The target was a Fido domain-containing protein from Weissella.

Target sequence: MNQVKYLTAAEVLHLNETAIATLGGGNAGVQSPRAFEVVITQPQQIVFGQEMYPTIWLKAAYMMQQIVKTPVFVDGSKRTAMLVVQTFLTANGYDPTPDFFEDVQAFTIEVTQTSNTEAVMATIADWLASVFTER

Starting minibinder sequence: MSERDRKMLRFLREEAKKFGFTDPETVDEMLRILARYQAENPDATELEIKTFSYTILLLGSFSAAGFVNA

A model of the two together, with the target as the first chain:
Amino acid sequence: MNQVKYLTAAEVLHLNETAIATLGGGNAGVQSPRAFEVVITQPQQIVFGQEMYPTIWLKAAYMMQQIVKTPVFVDGSKRTAMLVVQTFLTANGYDPTPDFFEDVQAFTIEVTQTSNTEAVMATIADWLASVFTER
Amino acid sequence: MSERDRKMLRFLREEAKKFGFTDPETVDEMLRILARYQAENPDATELEIKTFSYTILLLGSFSAAGFVNA
């Protein structure tokens, strides 16, 4: 009976704006409104009574993979993806570990170099589960 | 600056150390960013300030030269 706390469109856009403003350089904003809407809504999708992304890790992995693999934002996709993942997981009772901060840049770059597939999504989910800890 | 603001800056400094941020200029920039956030958001809760601190740490993780666009 656990309720997943999902990020709103406004919250995700704010994270992109924060990423751009904090580090400087680039333009905040949505590149593809369609892709953006899908990223927000797909993690909570239920089809024929089954969750499409049945674990918190798969939900986070979906969002990370789509934000880095499709042109959702004008700029800052890698940083925005990981801010979204961190914010989502911490809202749901999971905290990052030192390994997350050590590895996140390299792992995110690797994701940009992989295929946009469910097999890669499962790998992302496993990694997230290994670098976050239940609060 | 308030007692709570000082507490949150100490929190970020200790988290930065814990997570391996060793460059003093980088840590000082992180602290300035948090101080600005607190000044601009006087109604922010402790949870919101801690969340933003992890945002700062994550953004710092994306650059070998600090806070530049990756």

All structures and outcomes here were computed rather than measured, with each effect judged by comparing predicted interfaces.

## Design 1: F62K

Phe62, in binder helix 3, lay against the target's Lys78, Arg79, Met82, Val104, Gln105 and Thr108. F62K gave no predicted change in binding. The lysine only grazed target Gln105, but the binder shifted and its Lys50 formed a salt bridge with target Asp95, which may have offset the lost packing. The starting design remained the parent sequence.

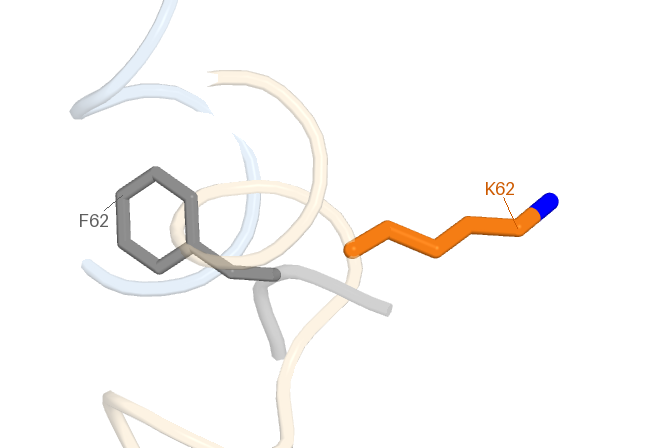
F62K, with the old binder laid onto the new pose, the old side chain gray and the new one orange; target residues, blue elsewhere, are too distant to appear. In every panel, a dashed line is a polar contact in that particular model; the text follows the consensus of the predictions, so the two can differ.

## Design 2: L58D

Binder Leu58, also in helix 3, sat among target Met82, Leu83, Gln86, Phe100 and Val104. The predicted effect of L58D on binding was detrimental. No reliable pose emerged, plausibly because stripping water from a carboxylate is costly in such a nonpolar site.

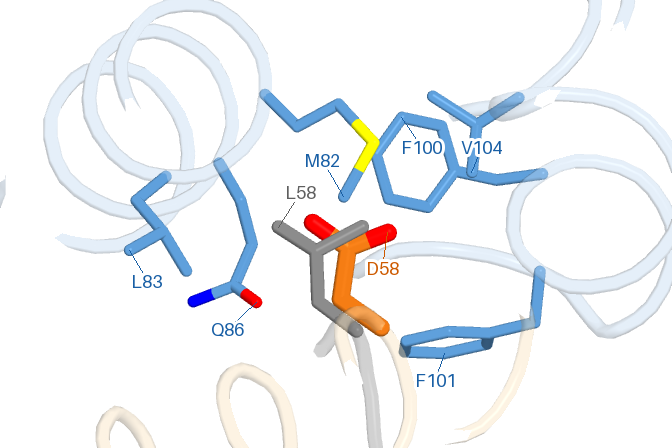
L58D beside target Met82, Leu83, Gln86 and Phe100.

## Design 3: L58F+S63V

This design replaced the same leucine along with binder Ser63, which only brushed target Gln105. The variant was predicted to bind the target worse. It could not be placed with confidence. The ring may have fitted the leucine's site poorly, but this pair did not separate the two replacements.

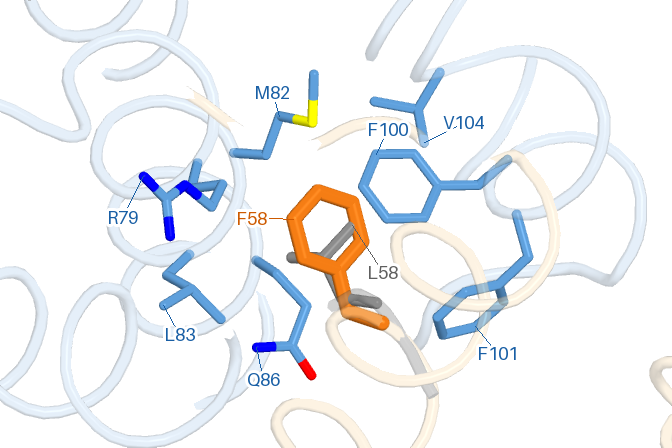
L58F among target Met82, Leu83, Phe100 and Val104.

## Design 4: S61P

Ser61, in binder helix 3, made a hydrogen bond to the backbone of target Phe101. As modelled, the S61P variant bound the target worse. Its placement was uncertain. Proline lacks the hydroxyl and tends to distort helices, and either could account for the loss.

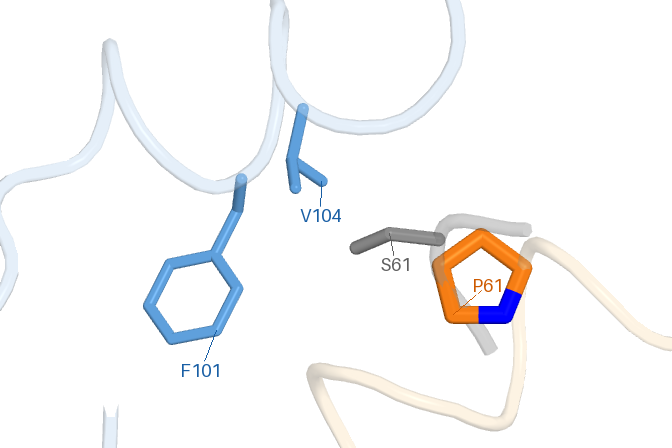
S61P laid onto the earlier pose, near target Phe101 and Val104.

## Design 5: F62R

Arginine replaced binder Phe62, whose ring spanned the target surface from Lys78 to Thr108. The prediction for F62R was no change in binding. The pose shifted and the arginine hardly reached target Gln105, while binder Tyr54 and Leu58 gained packing on target Gln86 and Phe101, respectively. The helix seemed able to trade some contacts for others.

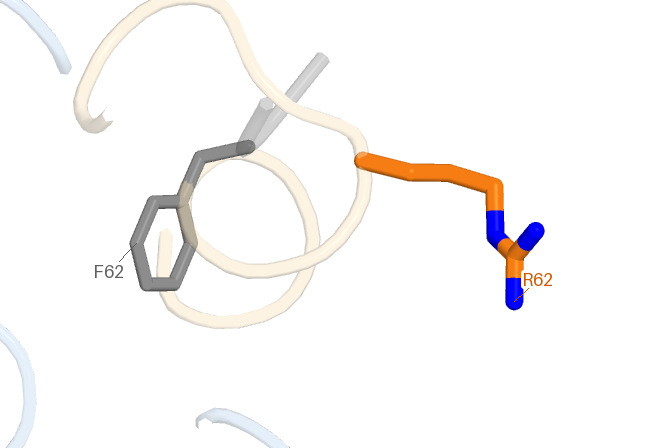
F62R, with the old binder laid onto the new pose and no target residue near enough to draw.

## Design 6: F62H

Histidine put a smaller, more polar ring where binder Phe62 had touched target Met82, Gln105 and their neighbors. The computed effect of F62H was neutral. His62 still packed on both residues and hydrogen-bonded to Gln105, perhaps making up for its smaller footprint.

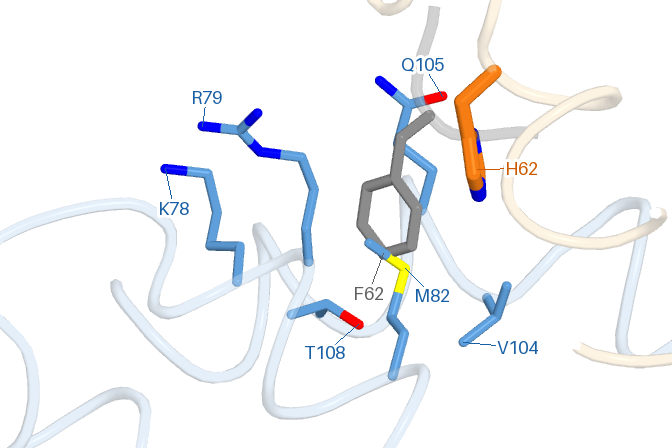
F62H with target Lys78, Arg79, Met82 and Gln105.

## Design 7: T55S+L59F

In binder helix 3, Thr55 touched target Leu83, and Leu59 met target Ala19, Thr22, Leu23, Arg79 and Leu83. The T55S+L59F variant was expected to bind about equally well. Phe59 kept the leucine's partners and added target Met82, while Ser55 hydrogen-bonded to target Thr22. The pose shifted, however, and binder Ser61 lost its hydrogen bond, so gains and losses may have cancelled.

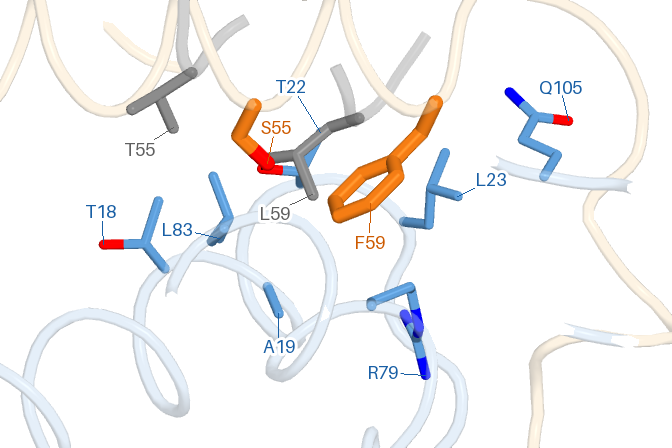
T55S+L59F facing target Ala19, Thr22, Leu23, Arg79 and Leu83.

## Design 8: L58W

Tryptophan took the place of binder Leu58 against target Met82, Leu83 and Phe100. The L58W variant bound the target worse in the prediction. There was no dependable pose to inspect, but the result suggested that being hydrophobic was not enough here, and that size and shape mattered too.

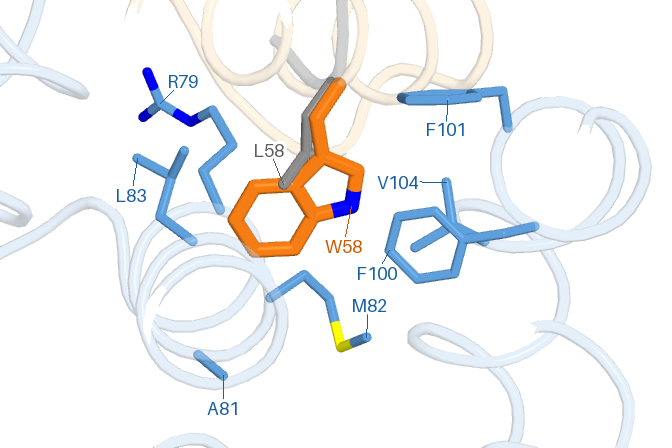
L58W laid onto the earlier pose, among target Met82, Leu83, Phe100 and Val104.

## Design 9: F62D

This replacement put a negative charge where binder Phe62 had rested on target Lys78 and Arg79, among others. F62D left predicted binding unchanged. The aspartate paired with neither basic residue and only skimmed target Gln105. As with F62K, the binder shifted and its Lys50 reached target Asp95, a possible compensation. The parent sequence was still the starting one.

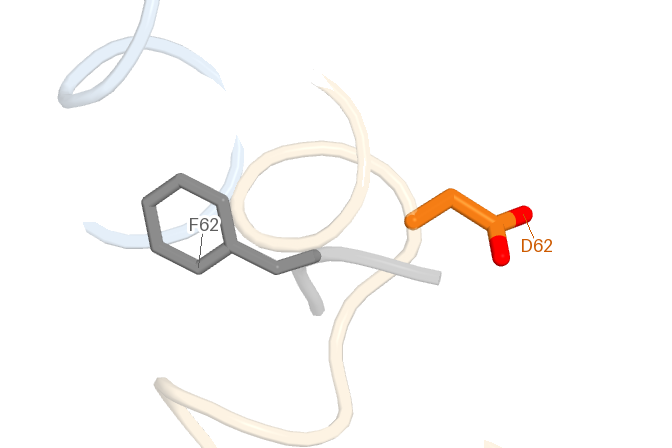
F62D, with the old binder laid onto the new pose and no target residue within drawing range.

## Design 10: T51I+F67M

Thr51, in binder helix 3, had no consistent target contact, while the binder's loop residue Phe67 leaned on target Leu23. The predicted effect of T51I+F67M was strongly favorable, and this became the parent sequence.

In a shifted pose, Ile51 packed against target Thr87, Thr90 and Ala91, and Met67 against target Lys78 and Gln105. The salt bridge from binder Lys50 to target Asp95 also appeared. Isoleucine probably supplied useful nonpolar surface, and flexible methionine may have let the loop settle differently, but neither was tested alone.

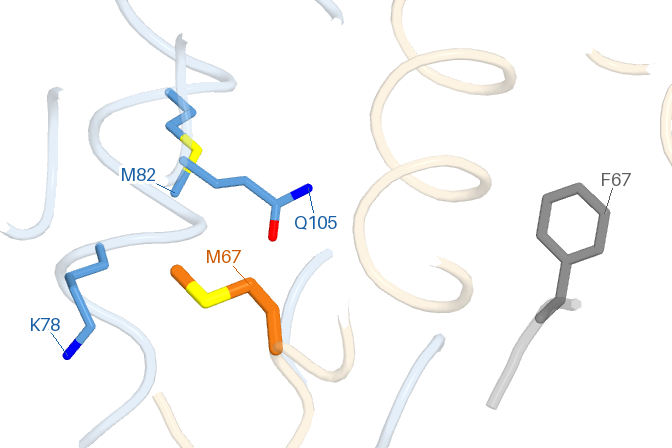
F67M near target Lys78, Met82 and Gln105, with the old binder laid onto the new pose.

## Design 11: S63K

In the new parent sequence, binder Ser63 made only glancing contact with target Leu23. The S63K variant was predicted to bind better and was carried forward. Lys63 packed on Leu23, as did binder Glu29 and Ile33 from helix 2. Since no salt bridge to the target appeared at Lys63, its long hydrocarbon stem was the likelier help.

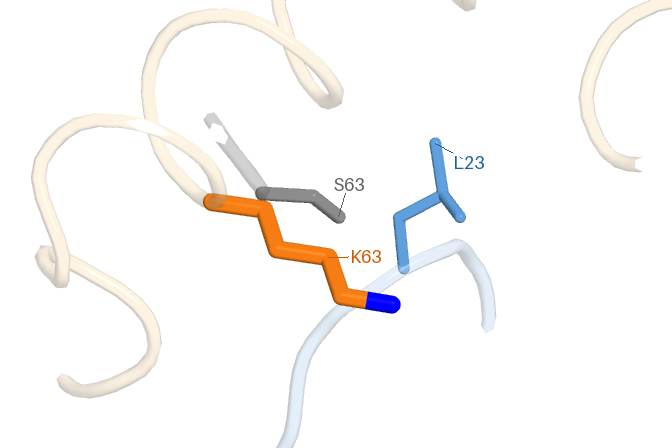
S63K next to target Leu23.

## Design 12: F19A

Phe19, in binder helix 1, covered target Thr97, Pro98 and Phe101. As modelled, the F19A variant bound the target better, so the replacement joined the parent sequence. Ala19 touched only Phe101, but binder Tyr54 gained contacts with target Gln86 and Asp95, and binder Leu58 regained Gln86. Removing bulk may have let helix 3 seat better, even though binder Ser61 lost its hydrogen bonds to target Gln105.

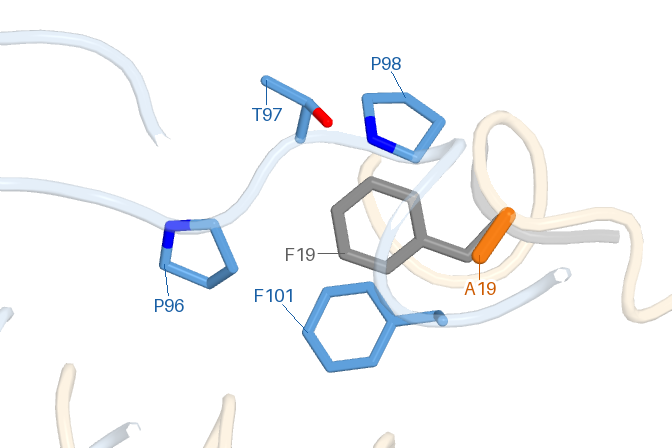
F19A beside target Pro96, Thr97, Pro98 and Phe101.

## Design 13: F52R

Phe52, in binder helix 3, scarcely reached target Thr18. F52R gave a worse predicted binder. The arginine made only marginal contact with target His14, and binder Glu29 and Ile33 lost their packing on the target. The direct contacts at position 52 did not explain the result; the phenylalanine may have supported the binder's own fold.

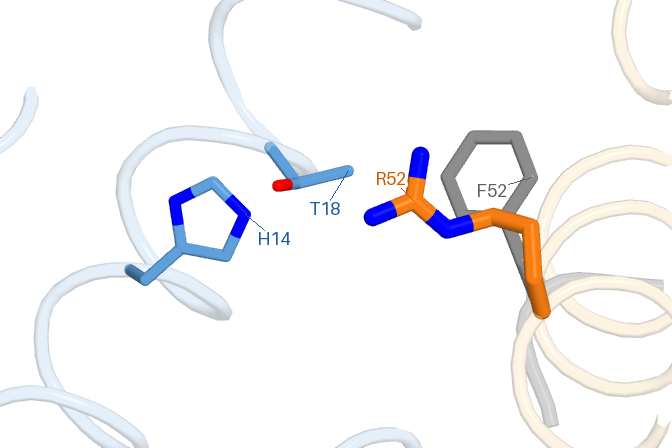
F52R near target His14 and Thr18.

## Design 14: G60W

Gly60, in binder helix 3, sat just within reach of target Leu23. The computed effect of G60W was neutral, and glycine stayed. The tryptophan rested on target Thr22 while binder Glu29 and Ile33 came away from that loop, possibly an even exchange.

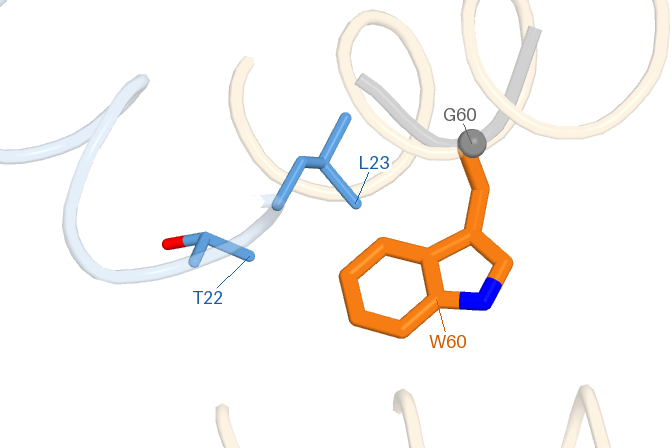
G60W with target Thr22 and Leu23.

## Design 15: L47H+L59T

Binder Leu47 lightly touched target Thr90 and Arg135, whereas Leu59 nestled among target Thr18, Ala19, Thr22, Leu23, Arg79 and Leu83. The L47H+L59T variant was expected to bind far worse. His47 remained peripheral, but Thr59 kept only Thr22. That pointed to the short, polar threonine underfilling the site, although the pairing left this an inference.

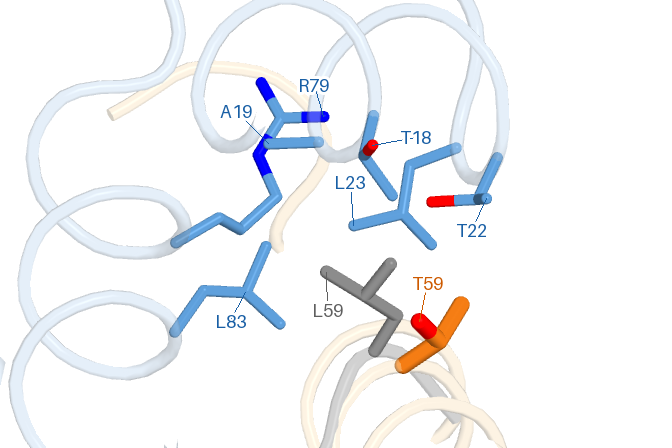
L59T among target Ala19, Thr22, Leu23, Arg79 and Leu83.

## Design 16: L58Y

Binder Leu58 now packed against target Met82, Leu83, Gln86, Phe100 and Phe101. The L58Y variant bound the target far worse in the prediction. Tyrosine hydrogen-bonded to the backbone of target Lys78 and Arg79 but left Gln86 and Phe101, and contacts from binder helices 1 and 2 were lost. The new bonds apparently could not pay for accommodating the ring.

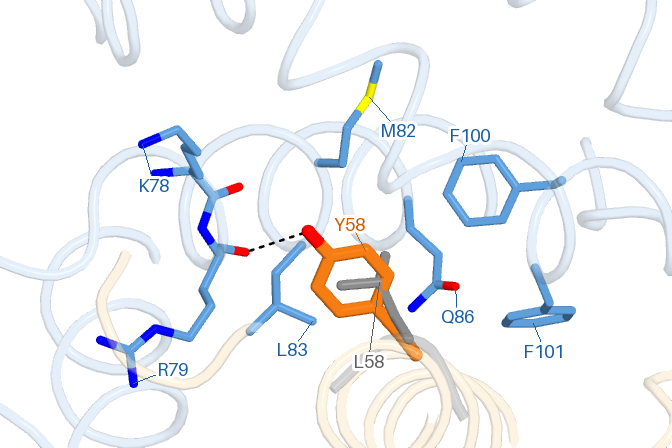
L58Y with target Lys78, Arg79, Met82, Leu83 and Phe100.

## Design 17: L58F

Here phenylalanine alone replaced binder Leu58, in the same site around target Met82 and Phe100. L58F gave a much worse predicted binder. Like tyrosine, it reached target Arg79 and Val104 while giving up Gln86 and Phe101. With no hydroxyl involved, the ring's bulk and flat shape looked like the shared problem.

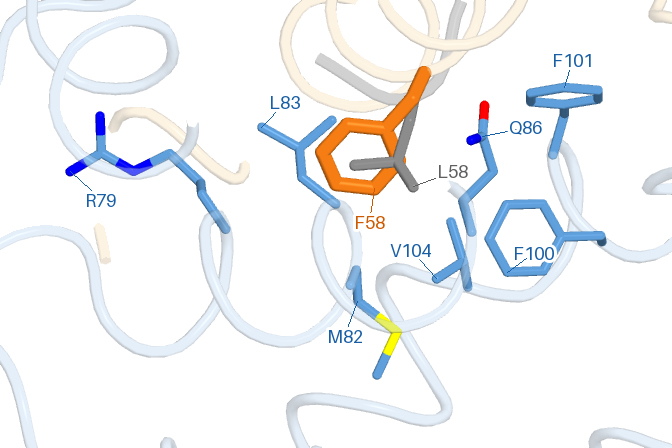
L58F surrounded by target Arg79, Met82, Gln86, Phe100 and Val104.

## Design 18: I33R

Ile33, in binder helix 2, lay on target Thr22 and Leu23. The predicted effect of I33R was neutral, so the parent sequence was kept. Arg33 packed on Thr22 and hydrogen-bonded to it, while binder Val68 picked up Leu23. This part of the interface seemed to accept either polar or nonpolar contact.

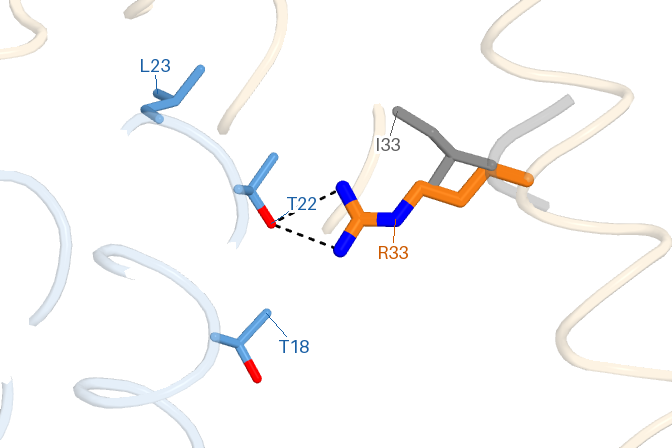
I33R beside target Thr18, Thr22 and Leu23.

## Design 19: K63Y

Binder Lys63 rested against target Leu23. The K63Y variant was predicted to bind worse. Tyrosine still touched Leu23, but binder Glu29 and Ile33 lost their contacts there. A rigid ring may have shared the space less well than lysine, though G60W had lost the same contacts without a penalty, so they were not a full explanation.

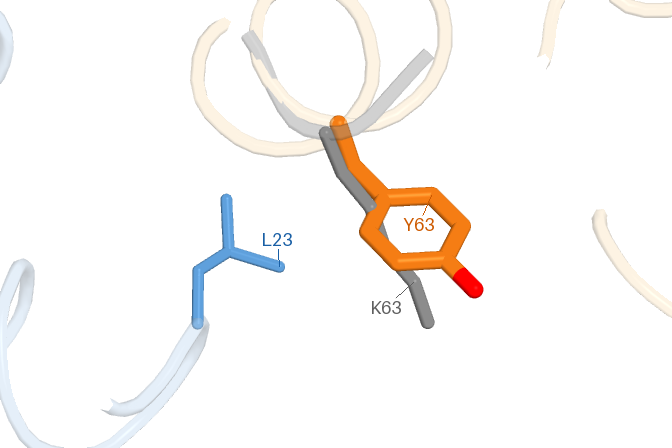
K63Y next to target Leu23.

## What the predictions favored

The best design overall carried F19A+T51I+S63K+F67M. It had a confidently modelled interface and was predicted to bind far better than the starting design.

Final sequence: MSERDRKMLRFLREEAKKAGFTDPETVDEMLRILARYQAENPDATELEIKIFSYTILLLGSFKAAGMVNA

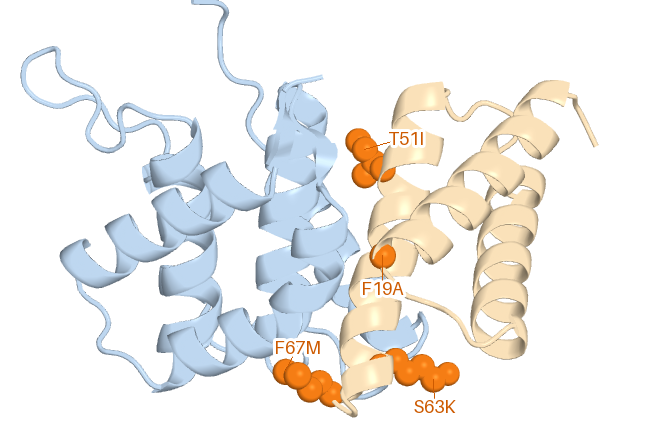
The whole final complex, with the target pale blue, the binder pale orange and side chains that differ from the start as orange spheres.

The predictions favored a binder that laid the largely hydrophobic face of helix 3 across target Met82, Leu83, Phe100 and Phe101. Binder position 58 was the most selective of those explored, preferring leucine to aspartate and to every aromatic tried. Position 59 appeared to need a sizeable hydrophobe, leucine or phenylalanine, judging from paired replacements. Binder Tyr54 covered target Gln86, Thr90, Asp95 and Pro96, and binder Ser61 supplied a small hydrogen-bonding side chain for the backbone of target Phe101.

Around that core, the favored binder residues were Ile51 together with Met67, a long, flexible lysine at 63 against target Leu23, and a small alanine at 19. Positions 33 and 60 tolerated the replacements tried. So did position 62 in the starting design, despite the broad contact its phenylalanine made.

The predictions argued against aspartate or a ring at 58, proline at 61, arginine at 52, tyrosine in place of Lys63, and probably a small polar residue at 59.